A helical surface that mixes methionines and small residues with charged and amide side chains poses a chemical problem: a binder must cover the nonpolar patches without stranding the polar groups between them. Here that surface belonged to a Rhizobium protein annotated as signal recognition particle, possibly a single domain of it, and the binder was an antibody Fv. All structures and changes in binding were computed, and none was measured.

Target: MRLLLGALLVMAAGGTSFAQDFNQKDFMLANEAGQIIGSADLCGYKLDDAKLTAFMENTIANLDDTSRMHFTNARGAQVQLAKMMSDTERKAQCALQAKLAQKYGLTP

Starting Fv: VH: QVQLQQPGTELVKPGASVKLSCKASGYTFTIYYFHWVKQRPGQGLEWIGHIFPKKGSTNYNEKFKRMATLTVDKSSSTAYMQLSSLTSEDSAVYYCARADELEDVEKQYWGQGTSVTVSS VL: EIQMTQTTSSLSASLGDRVTISCRASQDINFQLNWYQQKPDGTVKLLIYYADSLHSGVPSRFSGSGSGTDYSLTISNLEQEDIATYFCQQFNQLPLTFGGGTKLEIK

A model of the two together, with the target as the first chain:
């Protein structure tokens, strides 16, 4: 289990538990927001420009560099990821992302 | 209409420093990464580094870390790159570029480049 | 660091031709690749992002393809304005790196 060994080595950095938890939460937020924003055009839902700008200024811009760069990568990856999905999977994913866009307050 | 304005030319003596500017207009400056790219005559493009203006955080290509310093002036929406201890190998065109991660995933903006010539 | 290789440094073609420019990464970059056009005057523009997505305002005669380590830019129906040097660039990891470029000339 090569991936598990790699992940274990990263987690074995003692004394960084607080920093790891903070980074994990920021990274997960960046990943979720990237998916929501990157899926809007391919899924056909609208984002409000002013709410999106405010979200970027108040949330994404305050993340650490790793999480901000991941947000950009996750956002840009959505078209390629959708190409690997069946029509049923893509439809379900788009429905989820549309609901999350609303929950995040990013829709008109 | 985002624009990145760079001066056209800089003439510099060996061993000196130069501070290159990249003035942004047309949108919010602080929440986009600004990148700097080097191109020597007849050669390809090399990434120098980037800066995130709101935080002032930087990442450098290790190749340039000892000679390049990236800064911003948020009040004038201007990104700067200082190059120090210049040699003839540093004669190149230096571009600034902004990747749009927020409003439109597919937009990028490039300055026209500053031609730096290092000569006696 | 990830090395990007464009083995063809220059290429000549006729107006109306279809050309393909290749780019190879030293490791899997998972579609995280851009294509840029640099005109003779030095102007740089993004053409294709994320391997195959057309940048806003780019003519549909440009297309990108590929996966893993091997990527291509295709220009169909060449026009005079396509005289330029074309660069690939990965953004899978820092430092960001560019291919050496492919200079396109029309005869």
């Amino acid at each position: 289990m090569r991936l598990l060994l790699g992940a274990l080595l990263v987690m074995a950095a003692g004394g960084t538990s607080f920093a790891q938890d903070f980074n994990q939460k920021d990274f997960m937020l960046a990943n979720e927001a990237g998916q929501i924003i990157g899926s809007a055009d391919l899924c056909g839902y609208k984002l409000d420009d002013a709410k999106l700008t405010a979200f970027m200024e108040n949330t994404i811009a305050n993340l650490d560099d790793t999480s901000r760069m991941h947000f950009t990568n996750a956002r840009g990856a959505q078209v390629q990821l959708a190409k690997m999905m069946s029509d049923t999977e893509r439809k379900a994913q788009c429905a989820l992302q549309a609901k999350l866009a609303q929950k995040y307050g990013l829709t008109p | 209409q985002v624009q990145l304005q760079q001066p056209g030319t800089e003439l510099v003596k060996p061993g000196a420093s130069v501070k290159l500017s990249c003035k942004a207009s047309g949108y919010t400056f602080t929440i986009y990464y600004f990148h700097w790219v080097k191109q020597r005559p007849g050669q390809g493009l090399e990434w120098i580094g980037h800066i995130f203006p709101k935080k002032g955080s930087t990442n450098y290509n290790e190749k340039f870390k000892r000679m390049a310093t990236l800064t911003v002036d948020k009040s004038s929406s201007t990104a700067y790159m200082q190059l120090s201890s210049l040699t003839s190998e540093d004669s190149a065109v230096y571009y600034c570029a902004r990747a749009d991660e927020l409003e439109d995933v597919e937009k990028q903006y490039w300055g026209q480049g500053t031609s730096v010539t290092v000569s006696s | 660091e990830i090395q990007m290789t464009q083995t063809t440094s220059s290429l000549s073609a006729s107006l109306g031709d279809r050309v393909t420019i290749s780019c190879r990464a030293s490791q899997d970059i998972n579609f995280q690749l851009n294509w840029y056009q640099q005109k003779p005057d030095g102007t740089v523009k993004l053409l294709i992002y994320y391997a195959d997505s057309l940048h806003s305002g780019v003519p549909s005669r440009f297309s990108g393809s590929g996966s893993g380590t091997d990527y291509s830019l295709t220009i169909s129906n060449l026009e005079q304005e396509d005289i330029a040097t074309y660069f690939c660039q990965q953004f899978n990891q820092l430092p960001l790196t560019f291919g050496g470029g492919t200079k396109l000339e029309i005869k």

Binder residues carry H: or L: for the heavy or light chain, target residues have no prefix, and numbering is sequential along each chain. Each mutant was built on, and compared with, the best design so far, called the incumbent.

H:Ser57→Val/H:Leu102→Ser left predicted affinity about level, so the starting design remained the incumbent. H:Ser57 had hydrogen-bonded to Asp65 and Arg68, whereas valine, with no hydroxyl, only rested against Asp65. Serine at H:102 gave up leucine's packing on Met56, and L:Leu94 lost touch with Met69. The contacts did not explain why these losses were tolerated.

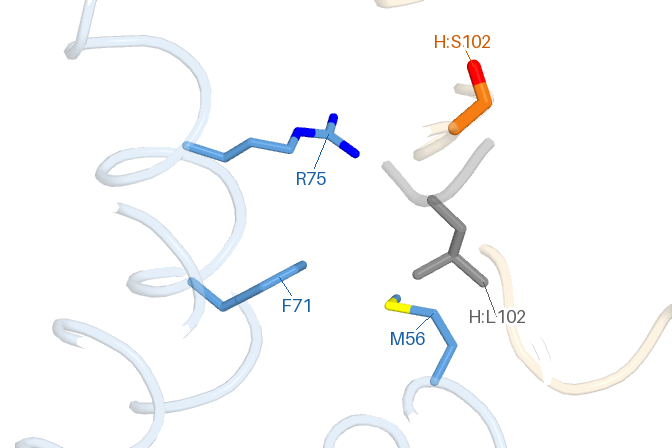
H:Leu102→Ser near Met56, Phe71 and Arg75, with the old side chain gray, the new one orange and target residues blue. Each close-up shows one of several predicted models, with close polar atoms joined by dashes; only those that persist from model to model count as bonds in the text.

With H:Val105→Pro/L:Asp52→Ser, predicted affinity again held steady, and the pair was dropped. Proline lay against Arg75 as valine had. L:Asp52 had made a hydrogen bond to Gln80 and a salt bridge with Lys83, while serine scarcely reached either, suggesting that the bridge contributed little.

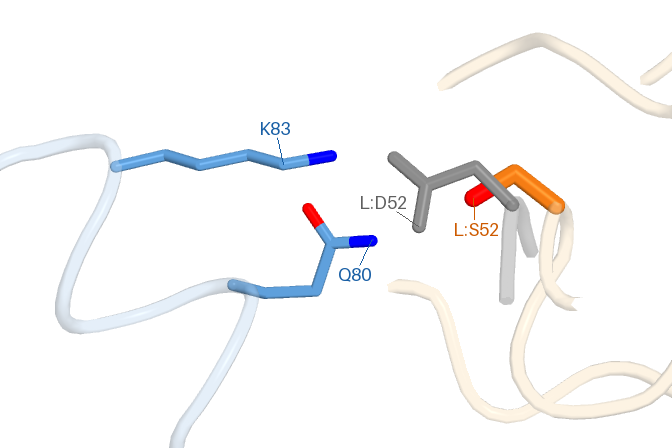
L:Asp52→Ser beside Gln80 and Lys83.

H:Glu101→Leu raised predicted affinity and became the incumbent. In CDR-H3, glutamate had packed against Thr72, with its backbone hydrogen-bonded to Arg75. Leucine instead met Met56 and Arg68 in a shifted pose. H:Ile31 gained packing with Met56, H:Tyr33 with Asp65 and H:Lys54 with Ala61, although H:Ser57 lost its bond to Arg68. A nonpolar side chain plausibly suited methionine and the aliphatic stem of arginine, but the repositioning may also have contributed.

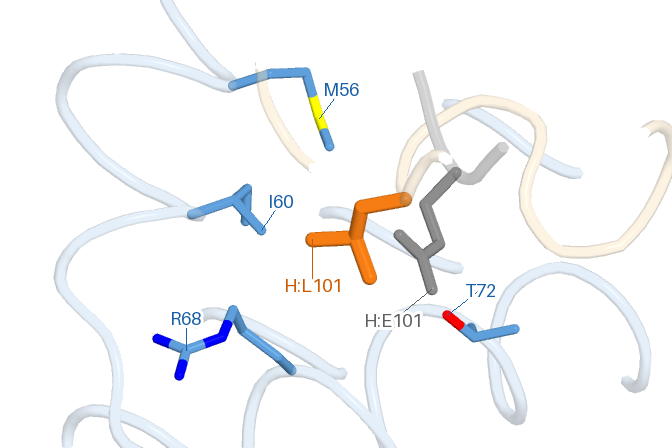
H:Glu101→Leu among Met56, Ile60, Arg68 and Thr72, with the old binder overlaid on the new pose.

H:Asp104→Glu/L:Tyr50→Leu made no clear difference to predicted affinity and was set aside. Aspartate had only grazed Arg75, and the longer glutamate hydrogen-bonded to Thr72. In CDR-L2, tyrosine had covered Thr72 and Gly76 and bonded to the Thr72 backbone. Leucine kept the Gly76 contact and bonded to Gln80 through its own backbone. Gains and losses may have cancelled.

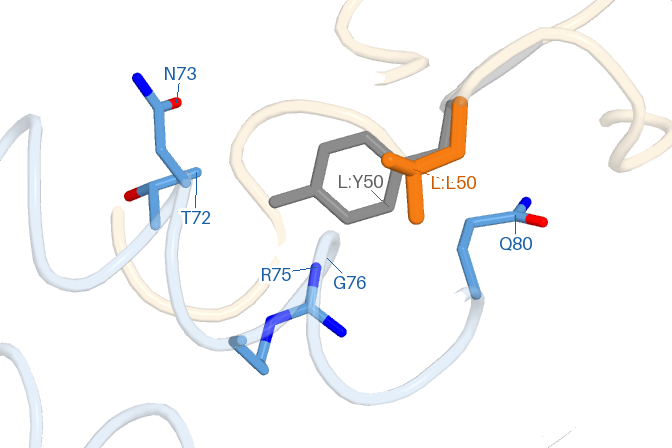
L:Tyr50→Leu facing Thr72, Asn73, Arg75, Gly76 and Gln80.

Predicted affinity rose with L:Tyr50→Gln, which was carried forward. Glutamine gave up tyrosine's Thr72 contacts, stayed against Gly76 and made a backbone hydrogen bond to Gln80. Leucine had done the same, so contacts alone did not account for the rise. A slim, neutral amide may have fitted this polar neighborhood better than a ring or a branched hydrocarbon, though leucine was never tested alone.

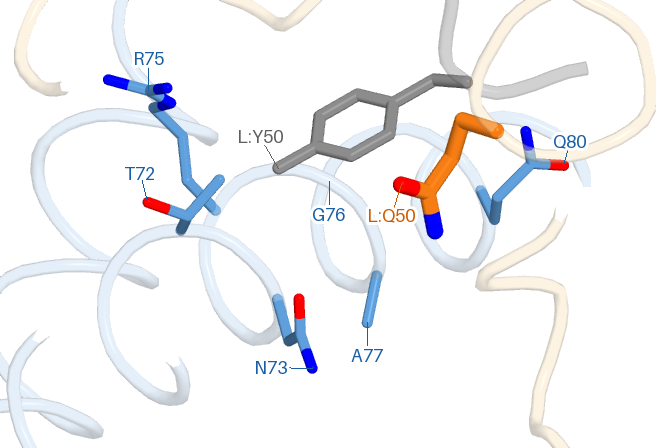
L:Tyr50→Gln with Thr72, Asn73, Arg75, Gly76, Ala77 and Gln80.

L:Phe31→Tyr lowered predicted affinity and was rejected. Either ring in CDR-L1 lay against Gln80, and the heavy chain even gained contacts, including a salt bridge from H:Lys54 to Glu57. None of this explained the fall. Possibly the added hydroxyl lost water without finding a partner.

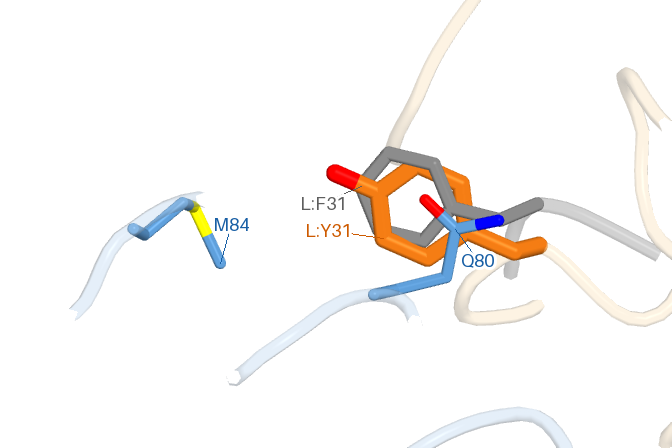
L:Phe31→Tyr next to Gln80 and Met84.

The mutant L:Asp52→Ser/L:Asn92→Tyr rose in predicted affinity and took over as incumbent. Serine lost the Lys83 salt bridge but this time kept the hydrogen bond to Gln80. In CDR-L3, asparagine had merely brushed Met69 and Asn73, whereas the tyrosine's backbone bonded to Asn73. L:Phe31 also settled onto Ala77 and Leu81, and L:Gln50 bonded to the Thr72 backbone. The light chain seemed better seated, but neither substitution could be credited separately.

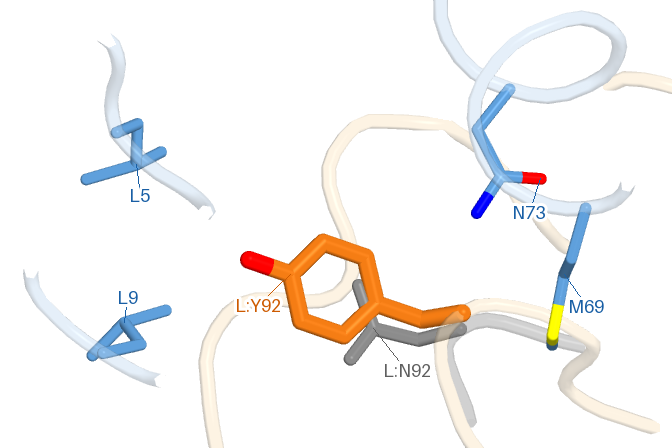
L:Asn92→Tyr near the target's Leu5, Leu9, Met69 and Asn73.

H:Asp104→Ser left predicted affinity essentially unchanged and was not kept. Both side chains only skimmed Arg75, so the aspartate's charge had probably earned little there.

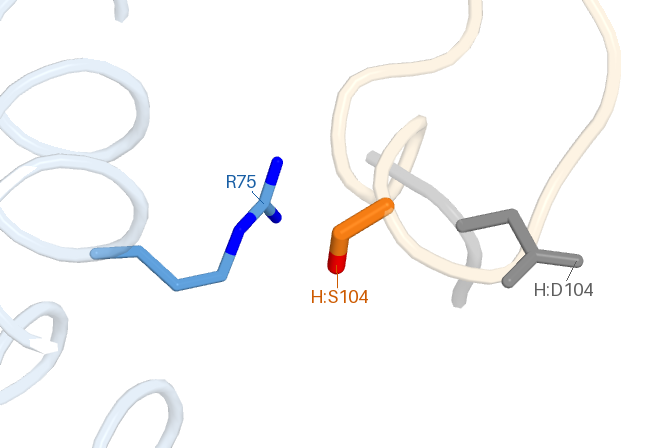
H:Asp104→Ser beside Arg75.

Predicted affinity stayed about the same with H:Ile31→Leu/H:Gln108→Glu, and the incumbent stood. In CDR-H1, leucine covered Met56, Glu57 and Ala61 just as its isomer had, and neither residue at H:108 made lasting contact with the target. H:Ser57 regained its bond to Arg68, while H:Leu101 left Arg68 and L:Gln50 lost its bond to Thr72.

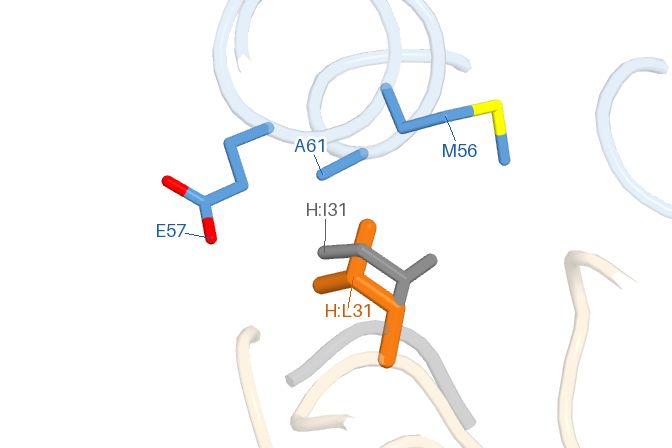
H:Ile31→Leu against Met56, Glu57 and Ala61.

L:Asn30→Ser was neutral for predicted affinity and was passed over. Both residues sat at the rim, hardly reaching Ala77. The bond from L:Gln50 to the Thr72 backbone again disappeared without evident cost, suggesting that it was dispensable.

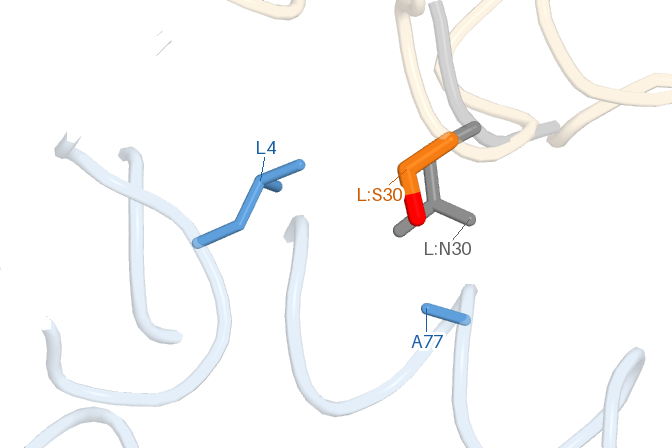
L:Asn30→Ser near the target's Leu4 and Ala77.

After H:Glu106→Gln, predicted affinity was much as before, and the incumbent remained. Glutamate had made glancing contact with Thr72 and glutamine made none that persisted, consistent with a charge lying outside the working interface.

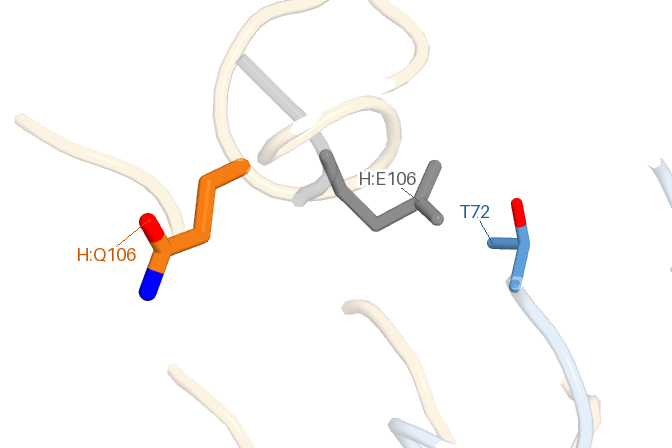
H:Glu106→Gln near Thr72.

H:Phe52→Asn caused a large fall in predicted affinity and was discarded. The CDR-H2 ring had lain across Ala61 and Arg68, and asparagine replaced that packing with a hydrogen bond to the Ala61 backbone. The pose shifted: H:Tyr33 went from bonding with Arg68 to leaning on it, H:Leu101 left Arg68, and L:Phe31 left Ala77. New hydrogen bonds from H:Ile31 and H:Lys54 did not compensate, suggesting that the broad aromatic face had anchored the arrangement.

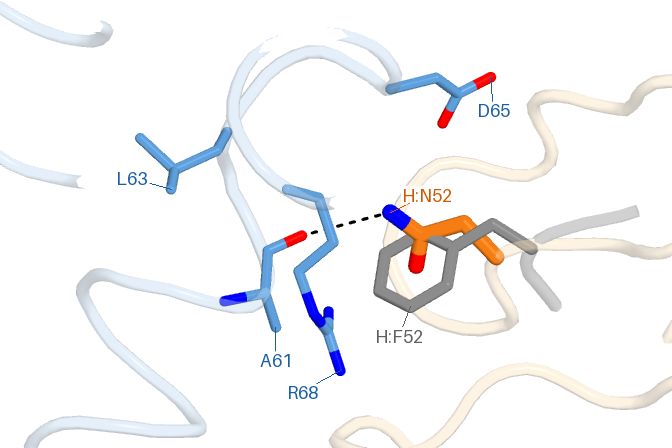
H:Phe52→Asn among Ala61, Leu63, Asp65 and Arg68.

With H:Thr58→Ala/L:Gln50→Tyr, predicted affinity fell steeply, and the incumbent was retained. Threonine had only grazed Asp65, and alanine made no stable contact. The restored tyrosine packed against Thr72 and Gly76 but lacked glutamine's backbone bond to Gln80. L:Phe31 came away from Ala77 and Leu81, and H:Leu101 moved from Arg68 to Thr72. The earlier gain on removing this tyrosine made its return the likelier cause, although the alanine could have contributed.

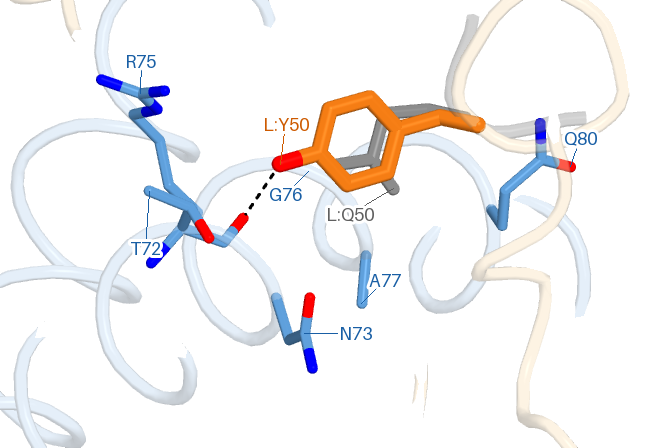
L:Gln50→Tyr facing Thr72, Asn73, Arg75, Gly76, Ala77 and Gln80.

Predicted affinity fell with L:Gln50→Arg, which was not adopted. Arginine preserved the Gly76 packing and the bond to the Thr72 backbone, but lost the Gln80 bond and brought positive charge close to Arg75. L:Phe31 lost Ala77 and Leu81, and L:Gln32 lost its bond to the Asn73 backbone. Repulsion and extra length may together have unseated the neighboring loop.

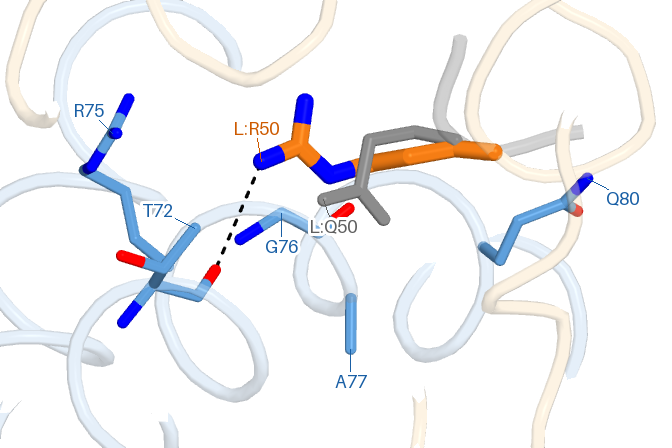
L:Gln50→Arg with Thr72, Arg75, Gly76, Ala77 and Gln80.

L:Leu94→Met lowered predicted affinity, so leucine stayed. Both residues in CDR-L3 rested on Met69, and L:Phe31 gained contact with Met84, leaving no obvious structural cause. The more flexible methionine may have cost more to hold in place.

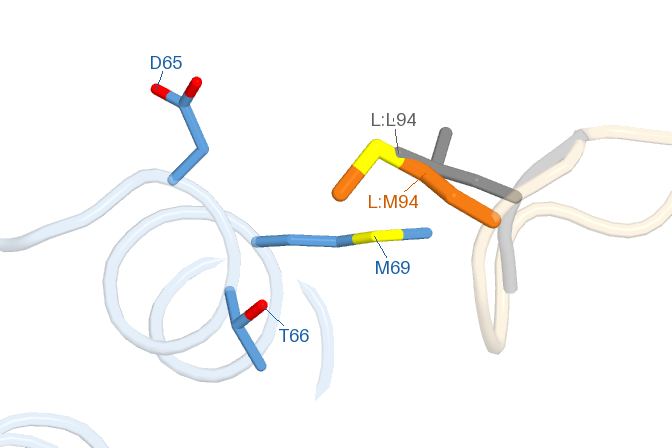
L:Leu94→Met near Asp65, Thr66 and Met69.

The best design overall carried H:Glu101→Leu/L:Tyr50→Gln/L:Asp52→Ser/L:Asn92→Tyr. Its predicted affinity was far above that of the starting Fv, and its interface was modelled with moderate confidence.

Final Fv: VH: QVQLQQPGTELVKPGASVKLSCKASGYTFTIYYFHWVKQRPGQGLEWIGHIFPKKGSTNYNEKFKRMATLTVDKSSSTAYMQLSSLTSEDSAVYYCARADLLEDVEKQYWGQGTSVTVSS VL: EIQMTQTTSSLSASLGDRVTISCRASQDINFQLNWYQQKPDGTVKLLIYQASSLHSGVPSRFSGSGSGTDYSLTISNLEQEDIATYFCQQFYQLPLTFGGGTKLEIK

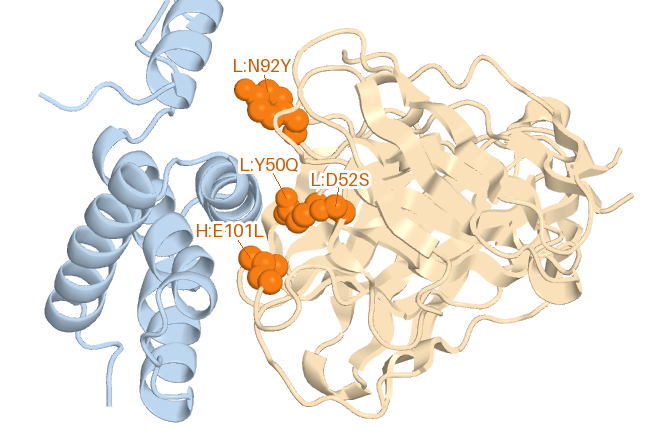
The final complex, with the target pale blue, the binder pale orange and the substituted side chains as orange spheres.

On the heavy chain, the predictions favored nonpolar cover for the stretch from Met56 to Arg68: an aromatic ring at H:52, leucine over glutamate at H:101, and isoleucine or leucine at H:31. Alongside these, H:Tyr33, H:Ser57 and H:Asn59 supplied hydrogen bonds to Asp65.

On the light chain, they favored neutral glutamine at L:50 over Gly76, phenylalanine at L:31 across Ala77, Gln80 and Leu81, leucine at L:94 against Met69, and serine at L:52 paired with tyrosine at L:92. The Lys83 salt bridge and the peripheral acids of CDR-H3 appeared optional. The choices to avoid, by these predictions, were a small polar residue in place of H:Phe52, a bulky ring or positive charge at L:50, and even the conservative tyrosine at L:31 or methionine at L:94.